The target is DNA-3-methyladenine glycosylase I from a Chloroflexota bacterium.

Target sequence: MDHHKQPKPPRELSGYLESMTRVVFSSGLNWRVVEAKWPSIREAFLDFQPERVARMSARDIDRLAGDSRVIRNVPKIEATVLNAKEVVAIGKTPDRFRAYLRSLGPASEATAALRKRFRYLGDHGSYYFLWAVGEKVPPWDERGSRPSKPAARARAKAKKPSAKPAGTSRRRPTR

Starting minibinder: MEELFEAVEKVESQEDLDRFIDEDLAGYFSESQREFLRRVLESYLGEMGTQGAYPEMMAFFFNQGLQVLKRQ

Modelled complex:
Amino acid sequence: MDHHKQPKPPRELSGYLESMTRVVFSSGLNWRVVEAKWPSIREAFLDFQPERVARMSARDIDRLAGDSRVIRNVPKIEATVLNAKEVVAIGKTPDRFRAYLRSLGPASEATAALRKRFRYLGDHGSYYFLWAVGEKVPPWDERGSRPSKPAARARAKAKKPSAKPAGTSRRRPTR
Amino acid sequence: MEELFEAVEKVESQEDLDRFIDEDLAGYFSESQREFLRRVLESYLGEMGTQGAYPEMMAFFFNQGLQVLKRQ
Repeated sequence: MDHHKQPKPPRELSGYLESMTRVVFSSGLNWRVVEAKWPSIREAFLDFQPERVARMSARDIDRLAGDSRVIRNVPKIEATVLNAKEVVAIGKTPDRFRAYLRSLGPASEATAALRKRFRYLGDHGSYYFLWAVGEKVPPWDERGSRPSKPAARARAKAKKPSAKPAGTSRRRPTR
Repeated sequence: MEELFEAVEKVESQEDLDRFIDEDLAGYFSESQREFLRRVLESYLGEMGTQGAYPEMMAFFFNQGLQVLKRQ
């Protein structure tokens, strides 16, 4: 895989939802299992066509939650449907969604906005998502972290549960 | 440099990360540069939990850290 080459922007809105959903499923799950099941996951989410996913009912979600061909994680399945609704609300074409992304300002502000609007993206996931869909992302030091900072020591020592990133980084023990 | 990207894609735990930083990167970067790269990758690993990191995201964040170092 060429990790230096940024993907081109998706040509269809479904590409944006699929890229977002890969990020949703990238946290707290075994990546080998996710990748092996991805073709079935794509099929189960109707090829990530946002208007179709957005219309999935609670019964559809329950069926997916019992389907061994996908990852049976109810919160992430629900998040995918909710994220599809947000994508549809933002715009009906890839060009409109891209314009929305660019309206969010520099990447540090854009990632904060994405985390607020979409479920399960997280700080790292939102940043990666922008890159994965062909948007310009600044070097990492512009994401609110500083090079050379001993921040890891400070956070660990604060014993604060690093900022609640939030419990919502989703290794919650329950569903 | 390709070999470093192949190595970072195999990092799935804090132990793997420490080995990558302390051993694989030792011939390429100073101690302060390696500590910066450790913090970048630890930040991602910490958010992911115990299931292991995704290779493409590990490689992505590694490259982002490299871009910061290149600007210095």

All structures and outcomes here come from a prediction model and its scoring of the interface, with nothing measured in the lab.

The first variant of the binder is V40M+Q51H. V40, in helix 3, rests against target W140, while loop residue Q51 grazes target G28, L29 and N30. Predicted affinity is about the same, so the starting design stays. M40 still meets target W140 and H51 settles against target L29, apparently adding little.

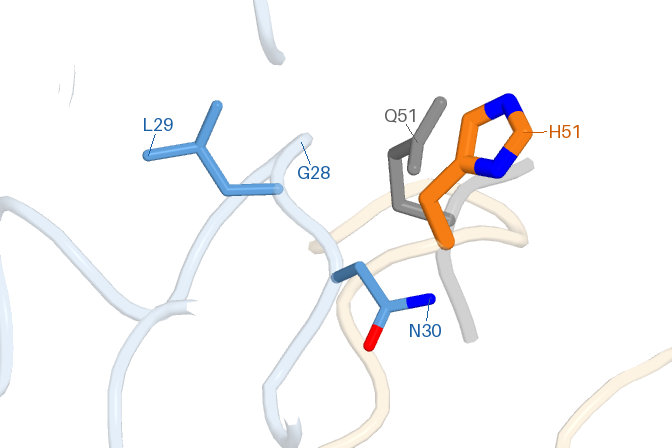
Q51H beside target G28, L29 and N30, with the old side chain in gray, the new one in orange and target residues in blue. Dashes in these pictures mark polar contacts in a single prediction; the description keeps to bonds found in a majority of the models.

Q51D+N63E changes the same loop residue along with N63, which brushes target H4 from helix 4. The score shows no real difference, and neither substitution is kept. D51 remains peripheral. E63 hydrogen bonds to the backbone of target D2 and H3, but a potentially flexible chain end may offer little reward.

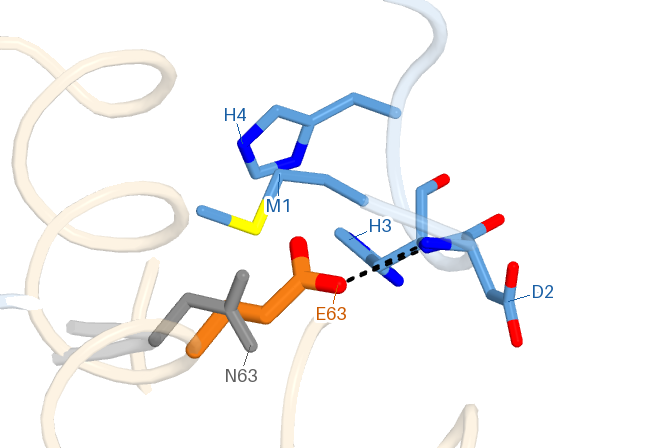
N63E with target residues M1 through H4.

In Y44Q+E47T+P55L+M57L, all four original residues are at the interface. Y44 and E47 hydrogen bond to target H124, E47 also to the target D123 backbone, and P55 and M57 lie against target W31 and Y128, respectively. This variant is expected to be a far weaker binder. The model cannot place it reliably, so there are no new contacts to explain the drop.

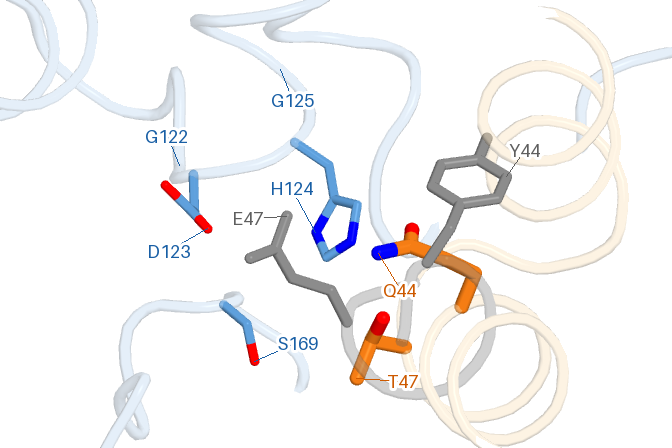
E47T and Y44Q near target G122 through G125, with the variant overlaid on the earlier design's pose.

E47T+E56F again removes the hydrogen-bonding glutamate, this time along with E56, which only skims target H3 and Y128. Predicted affinity holds roughly level, and the starting design stays. The binder shifts, T47 hardly reaches target H124, and F56 leans on target H3 and Y128. The new aromatic packing may offset the lost hydrogen bonds.

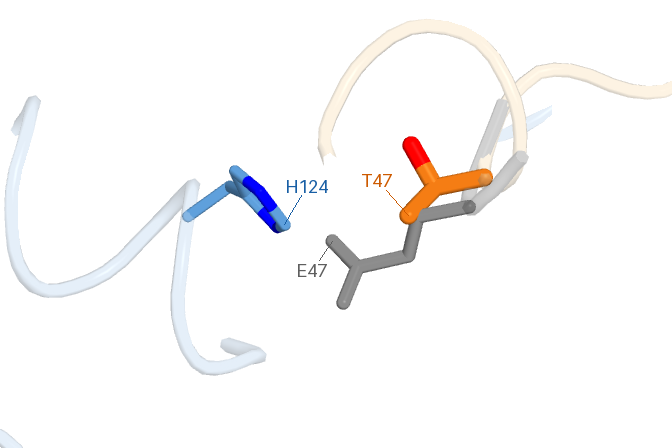
E47T at target H124, with the old binder superimposed on the new pose.

F5W+E42M enlarges F5, which touches target H3 and H4 from helix 1, and replaces E42, which has no consistent partner. The pair is expected neither to help nor to hurt and is left behind. W5 touches the same histidines and M42 finds no partner, so the extra hydrophobic surface seems to go unused.

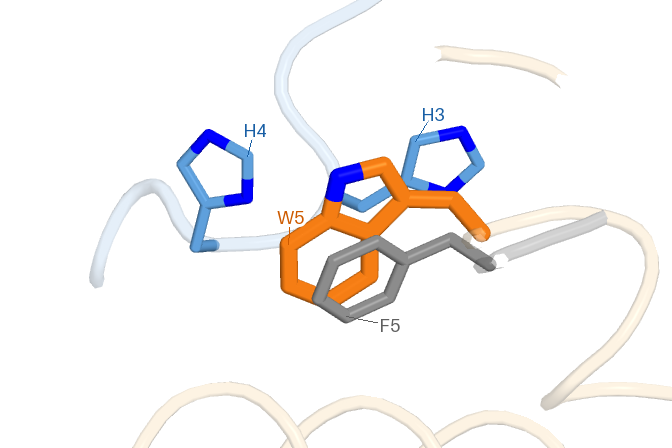
F5W next to target H3 and H4.

R39Q+F60I+F61Y+V68Y mostly alters helix 4. F60 contacts target Y127, Y128 and W131, F61 contacts target H124, Y127 and W140, and V68 lies along target P139 through D141. R39 makes no lasting contact. Predicted affinity is lower, and no dependable pose emerges. Reshaping the face that meets the target's aromatic rings is a plausible cause, though no single substitution can be blamed.

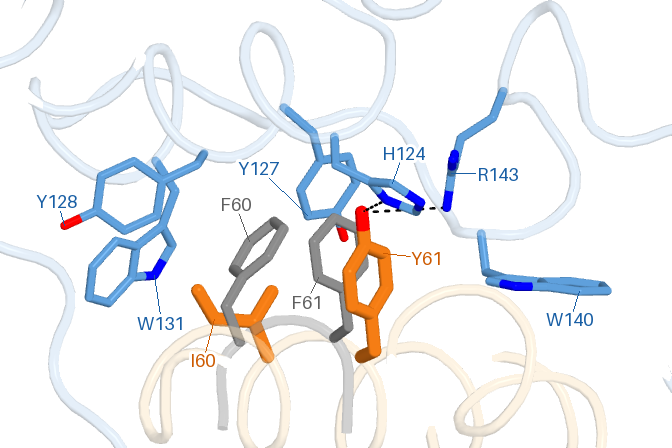
F61Y and F60I among target H124, Y127, Y128, W131 and W140.

V40F+M48F puts two rings on helix 3, where V40 meets target W140, and M48 touches target S27 and shares a backbone hydrogen bond with target G28. The variant is expected to be a much stronger binder and becomes the best design so far. F40 stays on target W140. F48 keeps the backbone bond and spreads across target V23, S26, S27, H124 and G125. Its broad ring probably fills the space between two target segments better than methionine does, although the gain belongs to the pair.

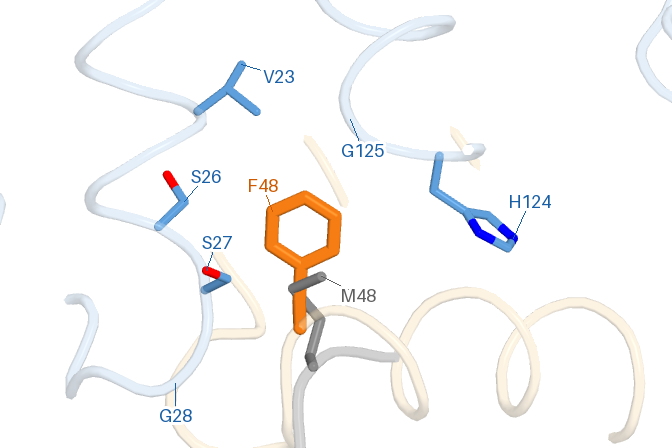
M48F with target V23, S26, S27, G28, H124 and G125.

On that background comes Y54R+N63Q. Loop residue Y54 now touches target W31 and hydrogen bonds to target E35, while N63 has no stable contact. Predicted affinity is higher, and both substitutions are carried forward. R54 lies against target S26 and W31 and forms a salt bridge with target E35, and Q63 hydrogen bonds to the target M1 backbone. Together these may outweigh placing R54 near the like charge of target R22.

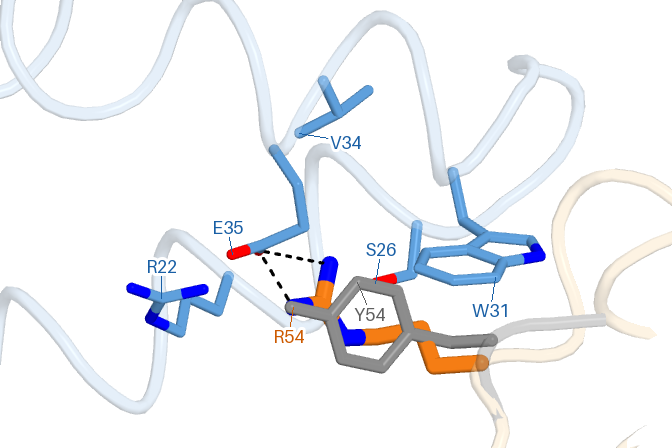
Y54R with target R22, S26, W31 and E35.

Next is F5Y+Q51K+Q63T+R71Y. F5 touches target H3, Q51 pairs backbone to backbone with target W31, Q63 bonds to target M1, and R71 forms salt bridges with target D141 and E142. The combination is inferior by the score. Y5 touches target H3 and H4 and K51 retains the backbone bond, but T63 loses its hydrogen bond and Y71 both salt bridges, which could account for the decline.

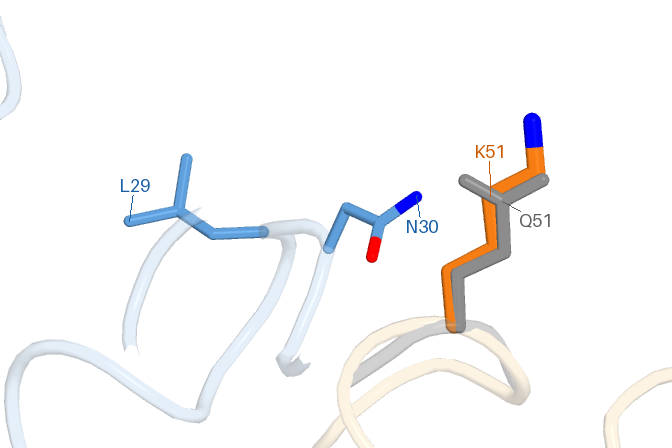
Q51K near target L29 and N30.

E47N+V68H replaces E47, which now hydrogen bonds along the backbone of target G122 through G125, and V68, which touches target D141. Predicted affinity falls sharply. N47 holds only target H124, H68 makes marginal contact, and binder R71 loses its salt bridges. A short amide likely suits the exposed backbone at the start of a target helix less well than a carboxylate. Still, E47T was tolerated alongside E56F, so the changes around position 68 may matter too.

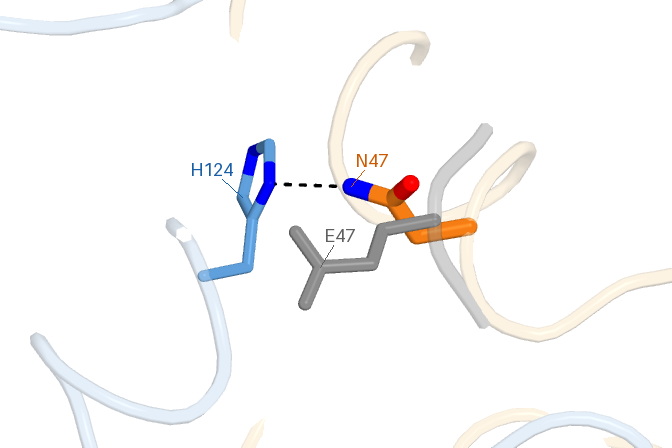
E47N at target H124, with the old binder overlaid on the new pose.

Q64E+V68L involves Q64, hydrogen bonded to target Y127, and V68, against target D141. The variant scores about even with the best design so far and is not adopted. E64 preserves the bond and L68 additionally reaches target W140, suggesting that both sites accept conservative changes.

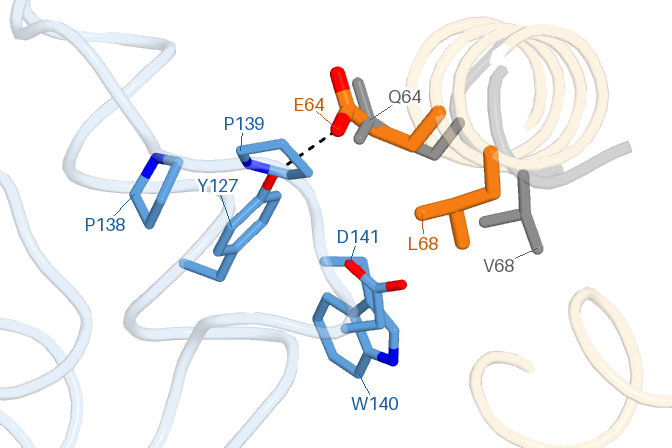
Q64E and V68L with target Y127 and P138 through D141.

In S43N+G46F+Q51Y+R71H, S43 starts out hydrogen bonded to target H124, G46 is at the fringe near target A166, Q51 bonds to the target W31 backbone, and R71 pairs with target D141 and E142. These substitutions are expected to hurt badly. The binder moves, those polar interactions disappear, and F46 merely grazes target R153. Binder G52 takes over the bond to target W31 but gives up its own to target L29. The combined loss of anchors is the likely cost.

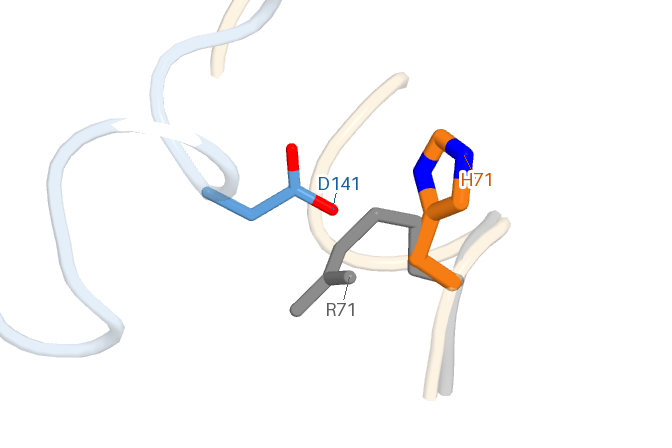
R71H near target D141, with the old binder placed on the new pose.

E2Q+Q51N makes two modest changes, to E2, which hydrogen bonds to target H3, and to Q51, the backbone partner of target W31. A weaker binder is predicted. The pose shifts and both bonds vanish. Since lysine kept the bond at 51, the shorter asparagine may favor a different loop shape, though E2Q could also contribute.

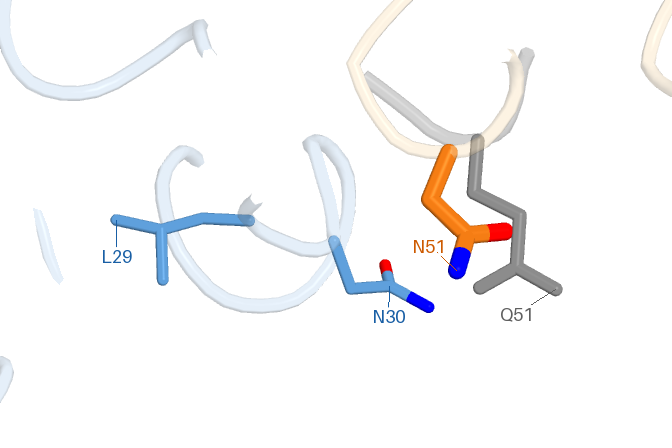
Q51N beside target L29 and N30, with the old binder aligned to the new pose.

R54S+Q63E exchanges the arginine paired with target E35 and the glutamine bonded to target M1. Predicted affinity is lower than for the best design so far. S54 touches only target W31, and E63 rests on target H4. The lost salt bridge and hydrogen bond appear to go uncompensated here.

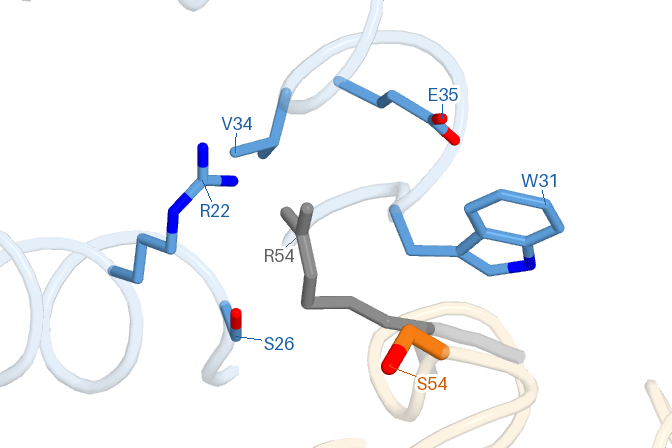
R54S with target R22, S26, W31 and E35.

E2V+E12N+R54S+Q64F replaces four polar residues: E2 and Q64 hydrogen bond to target H3 and Y127, while E12 and R54 form salt bridges with target R32 and E35. By the score, the result is far inferior. All four interactions are gone in a shifted pose. F64 lies against target Y127, P138 and P139, but binder F61 leaves target H124 and Y127, and the new packing presumably cannot cover so many losses.

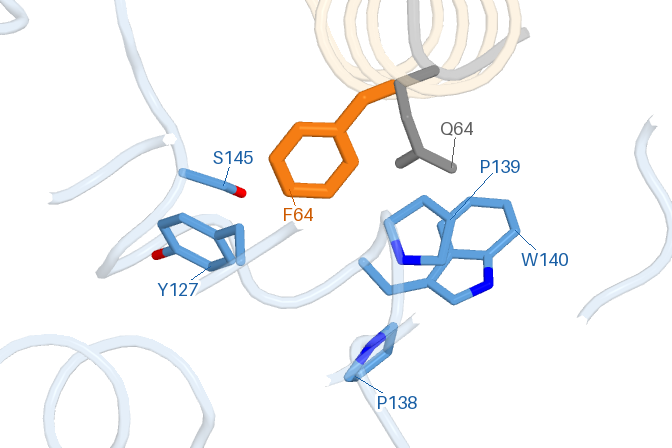
Q64F with target Y127, P138, P139 and W140.

E12D+M57Y shortens the loop residue paired with target R32 and enlarges M57, which sits against target Y128. Binding is expected to be much weaker. Yet D12 keeps the salt bridge, and Y57 touches target S26 as well as Y128. The contacts do not explain this, although a rigid ring might fit poorly where methionine can bend.

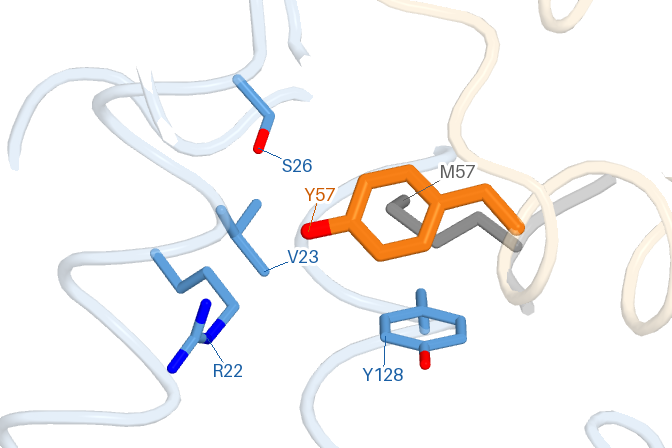
M57Y near target R22, V23, S26 and Y128, with the old binder superimposed on the new pose.

E9Y+F40H+F60I+Q67V changes F40, on target W140, and F60, on target Y127, Y128 and W131, plus E9 and Q67, which skim target H3 and P139. Predicted affinity drops steeply. The binder repositions, with Y9 on target H3 and V67 on target E142, but H40 loses target W140 and I60 loses target Y127. Binder Q64 also loses its hydrogen bond. Contacts at the rim seem a poor trade for aromatic packing.

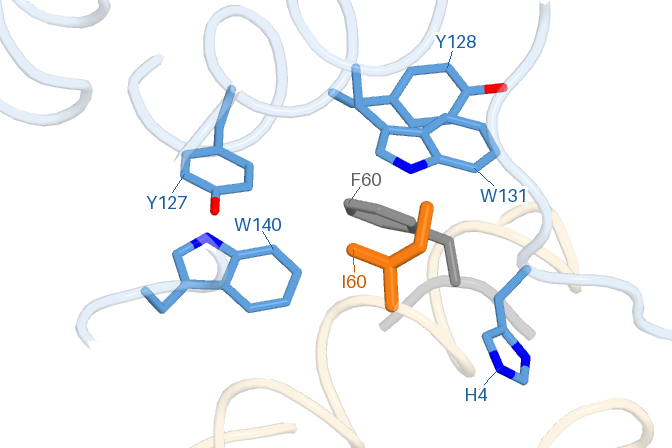
F60I with target Y127, Y128, W131 and W140.

Y44A+R54S+Q63R+Q64M alters Y44, against target H124, R54, paired with target E35, and Q63 and Q64, hydrogen bonded to target M1 and Y127. This variant is expected to be a stronger binder, and all four substitutions are kept. In a shifted pose, A44 still touches target H124, S54 touches target W31, and R63 hardly engages. M64 spans target Y127 and W140, and binder E56 gains a hydrogen bond to target Y128. A flexible nonpolar chain between two rings, with less bulk at 44, may let the binder seat better. R54S also appeared in two inferior variants, so its effect cannot be read apart from its companions.

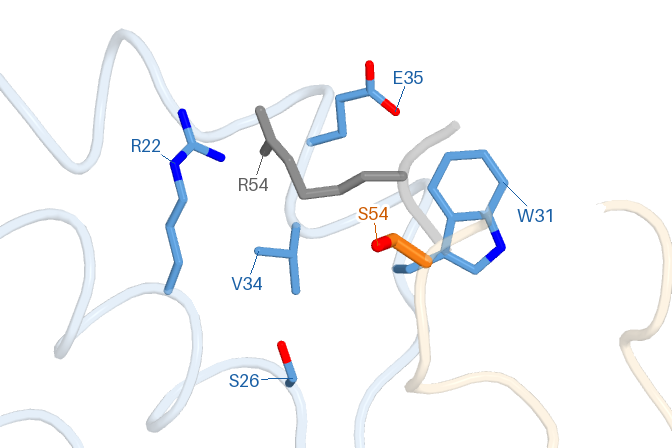
R54S shown against target R22, S26, W31, V34 and E35.

The best design overall is the start plus V40F+Y44A+M48F+Y54S+N63R+Q64M, and its predicted affinity is far higher than the starting design's.

Final sequence: MEELFEAVEKVESQEDLDRFIDEDLAGYFSESQREFLRRFLESALGEFGTQGASPEMMAFFFRMGLQVLKRQ

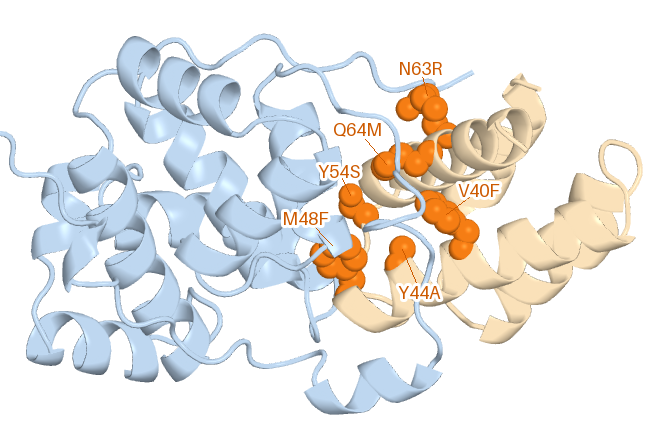
The whole final complex, with the target in pale blue, the binder in pale orange and side chains that differ from the start as orange spheres.

For this target, the predictions favor a largely nonpolar face on binder helices 3 and 4. That means phenylalanine at 48 between target S26/S27 and H124/G125, phenylalanine at 40 on target W140, and F60 and F61 against target H124, Y127, Y128 and W131. Flexible methionines suit position 57, by target Y128, and position 64, between target Y127 and W140. Small residues suffice at 44 and 54 in the final combination.

Around that face, the favored design keeps E47 on the backbone of target G122 through G125, S43 bonded to target H124, E12 paired with target R32, and the backbone of Q51 and G52 bonded to target W31 and L29. Extra contacts with the target's N-terminus bring no consistent gain. The predictions argue against combinations that put isoleucine at 60 or tyrosine at 57, or that put histidine or tyrosine at 68, and usually against removing several polar anchors at once. Because every variant carries multiple substitutions, these preferences for individual positions remain inferences.